Student: The target is a bacterial phosphotyrosine protein phosphatase I domain-containing protein.

Target sequence: MNLMLNGLTNSKDTFSIQSRWFSQGGYFPPFLIFMNALFICSRNQWRSPTAETVFRRYPNVQARSAGTSPNARHTVSINDIAWADKIFVMEQKHKSRLQAQFPRALQYKEMIVLDIPDDYRYMDEELIEILKESVEPYLSR

Starting nanobody, numbered sequentially along the chain: QVQLVESGGGLVQVGGSLRLSCVVSGSDFSKNDVGWYRQAPGKRREMVADIDPVSFPVYAGSVKGRFTISRDNAKKTSYLQMNNVKPEDTGVYYCRLEEGLSYWGQGTQVTVSS

Predicted starting complex, target first:
Amino acid sequence: MNLMLNGLTNSKDTFSIQSRWFSQGGYFPPFLIFMNALFICSRNQWRSPTAETVFRRYPNVQARSAGTSPNARHTVSINDIAWADKIFVMEQKHKSRLQAQFPRALQYKEMIVLDIPDDYRYMDEELIEILKESVEPYLSR
Amino acid sequence: QVQLVESGGGLVQVGGSLRLSCVVSGSDFSKNDVGWYRQAPGKRREMVADIDPVSFPVYAGSVKGRFTISRDNAKKTSYLQMNNVKPEDTGVYYCRLEEGLSYWGQGTQVTVSS
Repeated sequence: MNLMLNGLTNSKDTFSIQSRWFSQGGYFPPFLIFMNALFICSRNQWRSPTAETVFRRYPNVQARSAGTSPNARHTVSINDIAWADKIFVMEQKHKSRLQAQFPRALQYKEMIVLDIPDDYRYMDEELIEILKESVEPYLSR
Repeated sequence: QVQLVESGGGLVQVGGSLRLSCVVSGSDFSKNDVGWYRQAPGKRREMVADIDPVSFPVYAGSVKGRFTISRDNAKKTSYLQMNNVKPEDTGVYYCRLEEGLSYWGQGTQVTVSS
């Protein structure tokens, strides 16, 4: 056997697995694809912290949240943007603010506008359902 | 109780100017984003401009360079200066204050005529 890394060659999953195994000497397990998801609203008080809480429990997802307001619980920083693989904003105004503040850092970042209105408090059950429906399609490649 | 009252709408000729005002009461205005949205008949409401607590504005692409949003925290008022108006600027203009949840005014009509 070897390492054709993937070796796998079975079903359909040929190598996304960049990297499968190993032996053992020199072996590898399948690689998990992690996604760093950043969730943005204005105040980082209800919508984006709900998204962070929900999606940090998904396998292969790491989640952060931030706000665009200088008065947010955690105001978005260039480090947050650099960390993210995908950025989910609740409204178009959030996209516009990020683009105005971080144009170069966003040049190659995928930013998705969820269009989720500011009608929900933290961990509202309807908000959770809307977030799952809207975000999940982007979490798998 | 948070209230938002828009004023300044009306009829304006293509290429003309109009200034909208939004007076806010019942909130800590200075700490919250305030914005202007518009809705034309048969269309969904869209963002026009938004200004944050440190007076940093953002605009929709369709109005950038023609409209200016501002705020006066002492008067708890936001302004939308509309210059070089076009027919597609016709609609009902709503003020929005984002204080945890959002609060909306009842709107003021702007009609651009040729």

Tutor: All the structures and binding outcomes here are computed predictions, not assay measurements.

Student: What happens with the binder substitutions D33R and Y59F?

Tutor: Asp33 in CDR1 forms a salt bridge with target Lys93, while Tyr59 in CDR2 only grazes target Ser96. The mutant is predicted to bind far more weakly than the start and has no reliable pose. Arginine beside Lys93 could turn attraction into repulsion, though its effect is not isolated.

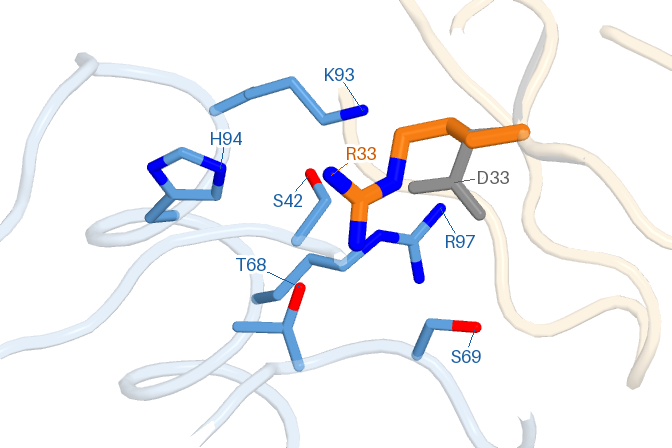
D33R is laid onto the earlier pose near target Lys93 and Arg97, with the old side chain gray, the new one orange and target residues blue. In every panel, a dashed line is a polar contact in that particular model; only those that persist from model to model count as bonds in the text.

Student: How about D50Q, Y59A and E99D?

Tutor: Binder Asp50 pairs with both Lys93 and Arg97 of the target. Tyr59 is peripheral, and Glu99 in CDR3 has no steady partner in this design. These substitutions are expected to reduce affinity greatly. No dependable complex emerges, plausibly because neutral glutamine cannot replace a charge shared by two basic residues.

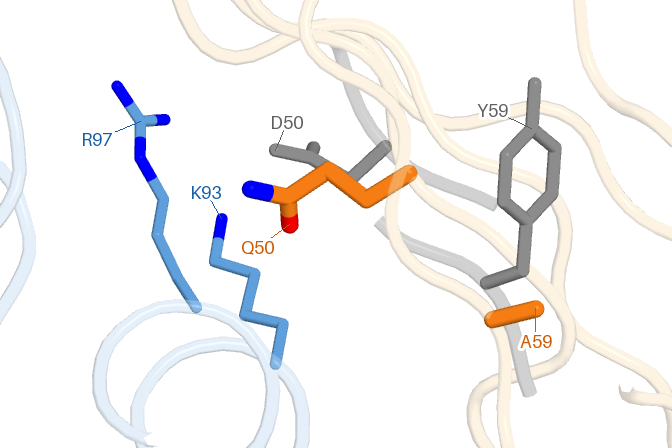
D50Q and Y59A are shown with target Lys93 and Arg97.

Student: And D33S, Y59I and R96H?

Tutor: Besides Asp33 and Tyr59, this changes binder Arg96, which pairs with target Glu91 but lies near the like charges of Arg47 and Lys93. The combination is computed to be highly unfavorable. Its placement is uncertain, but losing two salt bridges may outweigh any relief from repulsion.

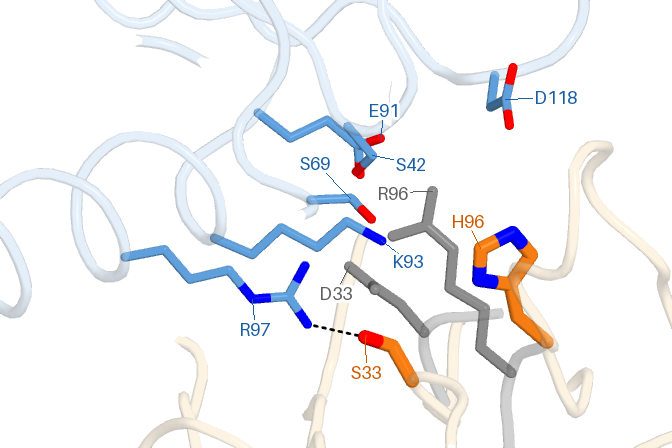
R96H and D33S appear with target Glu91, Lys93 and Asp118.

Student: What do N32I, V54T, E98P and S102Y do?

Tutor: Binder Asn32 and Ser102 hydrogen-bond to target Arg43 and Asp118, respectively, and Val54 rests against target Pro70. Binder Glu98 bonds to target Ser42 and pairs with Arg47 and Lys93. This mutant is expected to be a much weaker binder. Thr54 keeps its contact and Pro98 lies against Arg43, but Ile32 and Tyr102 make little or no contact. New bonds from binder Tyr37 and Arg96 apparently cannot offset the lost polar network.

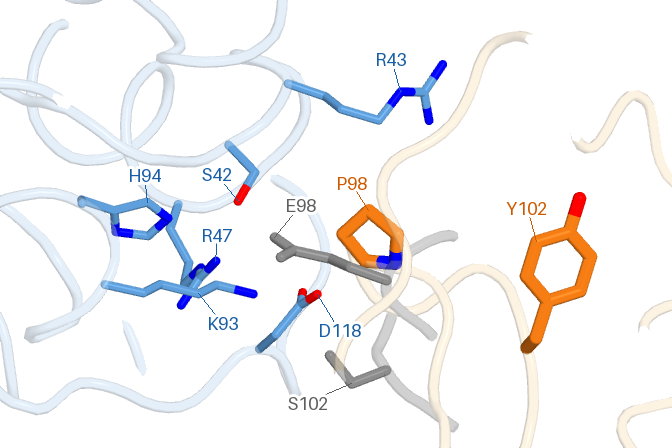
E98P and S102Y are shown with target Ser42, Arg43, Arg47, Lys93 and Asp118.

Student: What about N32Y, D52S and P53Y?

Tutor: Asn32 bonds to target Arg43, while in CDR2, Asp52 pairs with target Arg97 and Pro53 meets target Pro70. Binding is predicted to be weaker. Both tyrosines find surfaces to lean on, but Ser52 hardly reaches Arg97, and binder Lys31 loses its backbone bond to target Asn71. The added packing seems a poor exchange for these polar contacts.

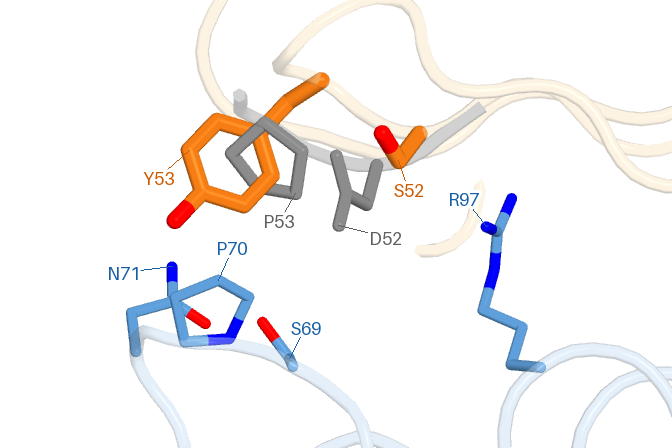
P53Y and D52S appear with target Pro70, Asn71 and Arg97.

Student: And D52Y, F56V, R96N and G100Y?

Tutor: Asp52 and Arg96 supply salt bridges, Phe56 contacts target Arg97 and Ala100, and Gly100 skims the target around Trp46. The set is expected to reduce affinity sharply, and it yields no credible pose. Removing both bridges is a possible cause, though the bulky tyrosines may contribute.

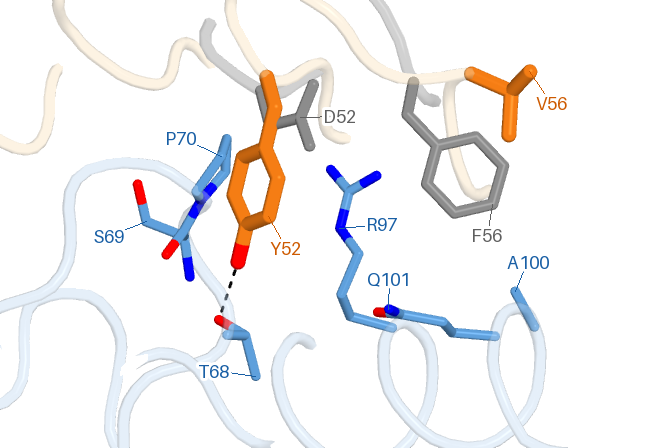
D52Y and F56V are shown with target Pro70, Arg97 and Ala100.

Student: How do N32K, Y59M and R96T fare?

Tutor: The original residues meet target Arg43, Ser96 and Glu91, respectively. This mutant is predicted to bind much more weakly. Met59 and Thr96 have no stable partners, Lys32 only brushes Arg43, and binder Asp33 loses its salt bridge. Lost charge pairing, plus a lysine near an arginine, probably outweighs the contacts gained at binder positions 101 and 102.

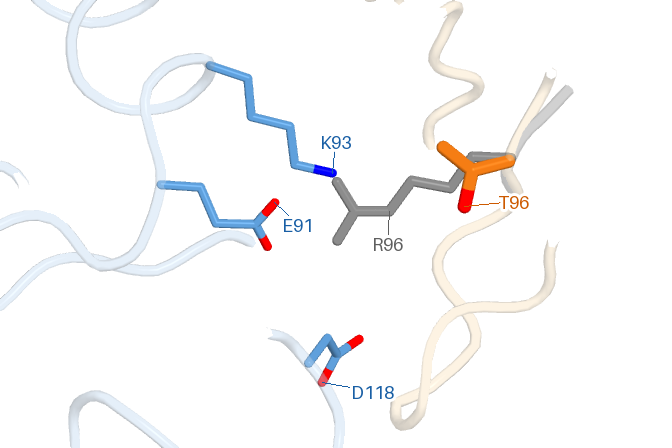
R96T appears with target Glu91, Lys93 and Asp118.

Student: What comes of K31D and L101I?

Tutor: Lys31 bonds through its backbone to target Asn71, and Leu101 lies against target Asp119. Predicted affinity is essentially unchanged, so the start remains the running best. Asp31 keeps the backbone bond, which may explain why charge reversal is tolerated, and Ile101 settles against neighboring Asp118.

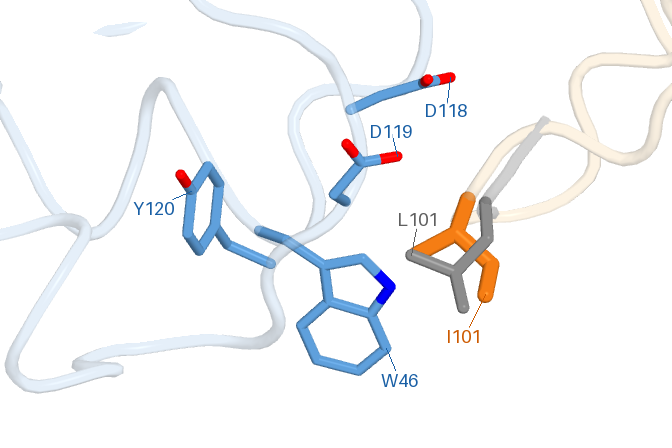
L101I is shown with target Trp46, Asp118, Asp119 and Tyr120.

Student: And D52E, G100L and L101T?

Tutor: Asp52 pairs with target Arg97, Gly100 makes only glancing contacts, and Leu101 touches target Asp119. The change is computed to be unfavorable. Glu52 keeps the bridge, Leu100 meets target Gln45 and Trp46, and Thr101 meets Asp118, while CDR1 trades some bonds for others. These contacts do not clearly explain the decline.

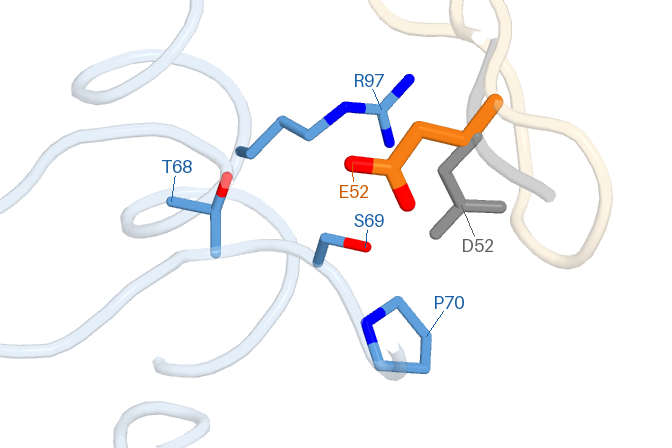
D52E appears with target Ser69, Pro70 and Arg97.

Student: What about N32D with D50Y?

Tutor: Asn32 bonds to target Arg43, and Asp50 bridges target Lys93 and Arg97. The mutant is expected to be a far weaker binder, with no trustworthy pose. A likely reason is that a large neutral ring replaces a compact acid between two positive charges.

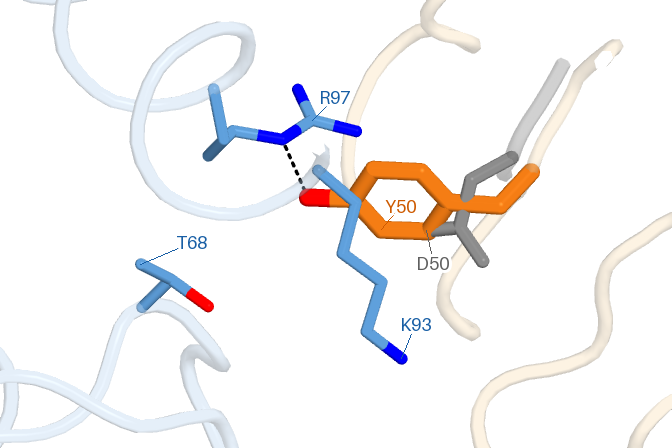
D50Y is shown with target Thr68, Lys93 and Arg97.

Student: And D50Y with V54M?

Tutor: This alters the same bridging aspartate and the valine against target Pro70. Predicted affinity again falls steeply, and the binder cannot be placed reliably. Every mutant lacking Asp50 fares badly, suggesting that it matters, although it never changes alone.

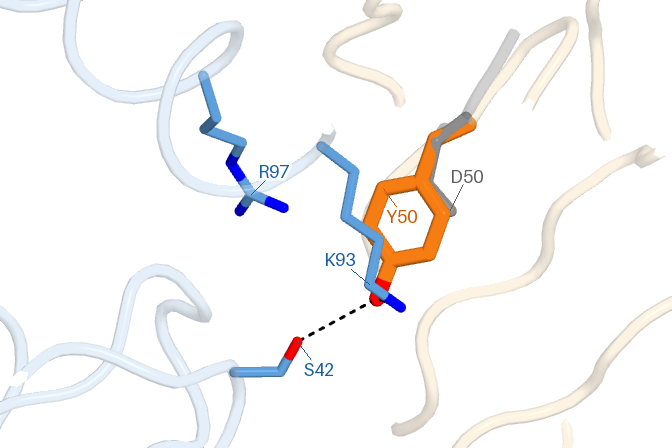
D50Y appears with target Ser42, Lys93 and Arg97.

Student: What do N32D, V54T and G100R do?

Tutor: Asn32 bonds to target Arg43, Val54 rests on Pro70, and Gly100 brushes Arg43, Gln45, Trp46 and Asp118. Together the substitutions are expected to enhance affinity, and this mutant becomes the running best. Asp32 forms a salt bridge with Arg43, Arg100 makes a backbone hydrogen bond to Trp46, and binder Lys31 adds one to Arg43. Thr54 only grazes Pro70. A better polar fit to this target loop may be responsible, but no single substitution can take the credit.

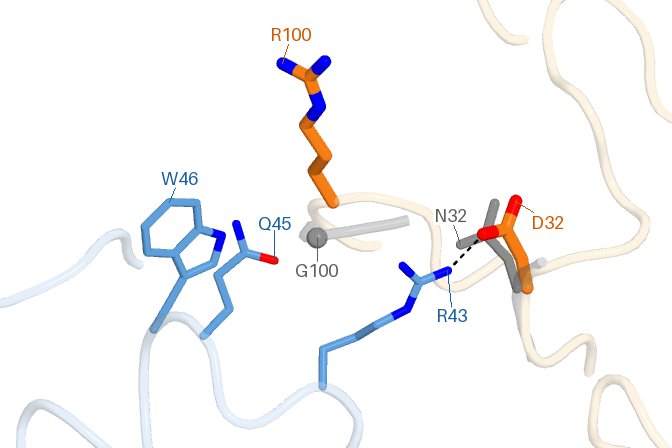
G100R and N32D are shown with target Arg43, Gln45 and Trp46.

Student: On that background, what about F56I, E98D, L101S and S102Y?

Tutor: Phe56 contacts target Arg97, Ala100 and Gln101. Glu98 engages target Ser42 and Lys93 but sits near negatively charged Asp118, which binder Leu101 and Ser102 both touch. The mutant is predicted to bind more tightly, so all four substitutions carry forward. The shorter Asp98 keeps Ser42 and Lys93 while apparently escaping the repulsion. Ile56 retains the backbone bond to Arg97, Ser101 skims target Trp46, and Tyr102 lies against Asp119 and Arg121.

Elsewhere, binder Asp33, Tyr37 and Arg96 gain hydrogen bonds to target Ser69, Lys93 and the Asp118 backbone, perhaps compensating as Asp32 and Asp33 lose their salt bridges. S102Y also occurs in the unfavorable E98P mutant, so keeping an acid at 98 may be part of the difference.

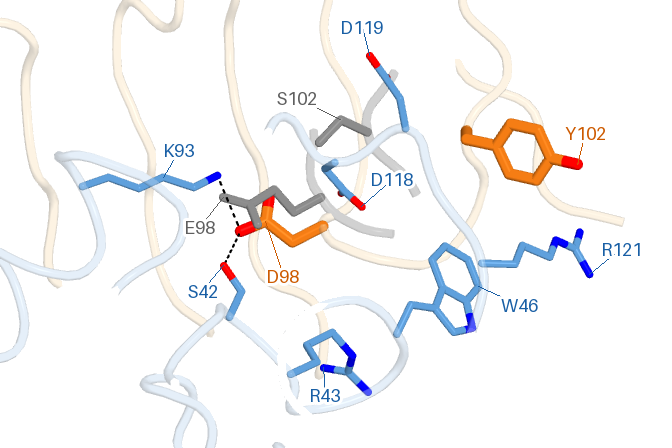
E98D and S102Y appear with target Ser42, Lys93, Asp118, Asp119 and Arg121.

Student: How do S101L and Y102N fare?

Tutor: Ser101 scarcely reaches target Trp46, while Tyr102 covers Asp119 and Arg121. The pair is computed to be favorable and joins the running best. The restored Leu101 nestles against target Trp46, Asp119, Tyr120 and Arg121. Asn102 has no lasting contact, and binder Glu99 loses a bond to the target's Asn44 backbone. Burying leucine beside two aromatic rings plausibly outweighs those losses.

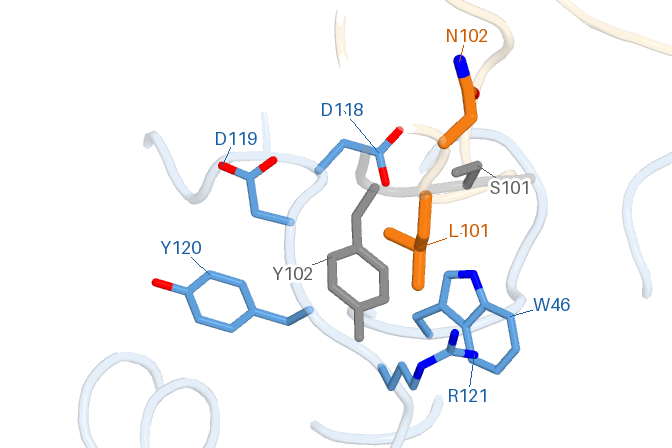
S101L and Y102N are shown with target Trp46, Asp119, Tyr120 and Arg121.

Student: And D52W with E99S?

Tutor: Asp52 touches target Pro70 and pairs with Arg97. Glu99, initially without a steady partner, now sits in the target loop from Cys41 to Trp46, bonding to the backbone of Ser42, Arg43 and Gln45 and pairing with Arg47. The mutant is predicted to bind far more weakly, and no reliable pose remains. Serine is probably too short and lacks the charge this loop favors, but tryptophan also removes a salt bridge, so either could be responsible.

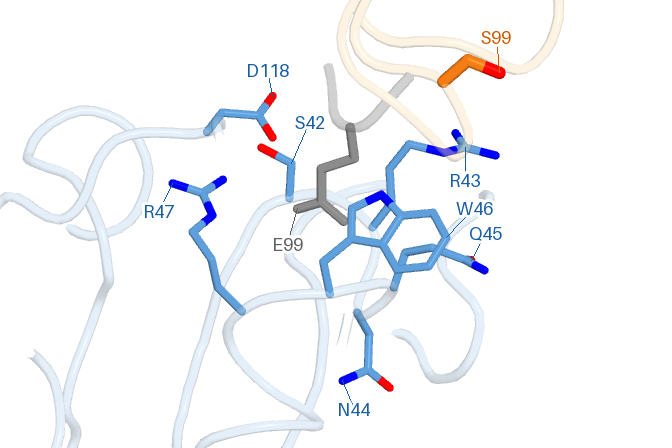
E99S is laid onto the earlier pose beside target Ser42, Arg43, Gln45 and Arg47.

Student: Which design is best overall?

Tutor: It is the one carrying N32D, V54T, F56I, E98D, G100R and S102N. It is expected to be a much stronger binder than the start, and its interface is modelled with confidence.

Final sequence: QVQLVESGGGLVQVGGSLRLSCVVSGSDFSKDDVGWYRQAPGKRREMVADIDPTSIPVYAGSVKGRFTISRDNAKKTSYLQMNNVKPEDTGVYYCRLDERLNYWGQGTQVTVSS

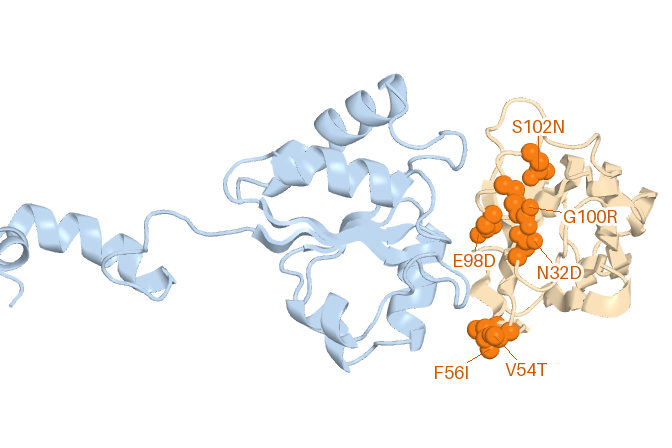
The final complex shows the target in pale blue and the binder in pale orange, with side chains that differ from the start as orange spheres.

Student: So what does this target want from a binder?

Tutor: The predictions favor acidic side chains facing its basic surface. Binder Asp50 and Asp52 hold target Arg97, Asp50 and Asp98 hold Lys93, and Glu99 fills the loop beside Arg47. Binder Arg96 supplies the opposite charge for target Asp119, while Asp33 and framework Tyr37 add hydrogen bonds.

Around this core, they favor moderate nonpolar side chains: Leu101 against target Trp46 and Tyr120, Pro53 against Pro70, and Met47 and Val58 along the helix bearing Lys93 and Arg97. Binder positions 31 and 56, which bond through the backbone, seem more tolerant. The predictions argue against neutralizing or reversing the core charges, or trading them for aromatic bulk, though each of these lessons is inferred from substitutions made in combination.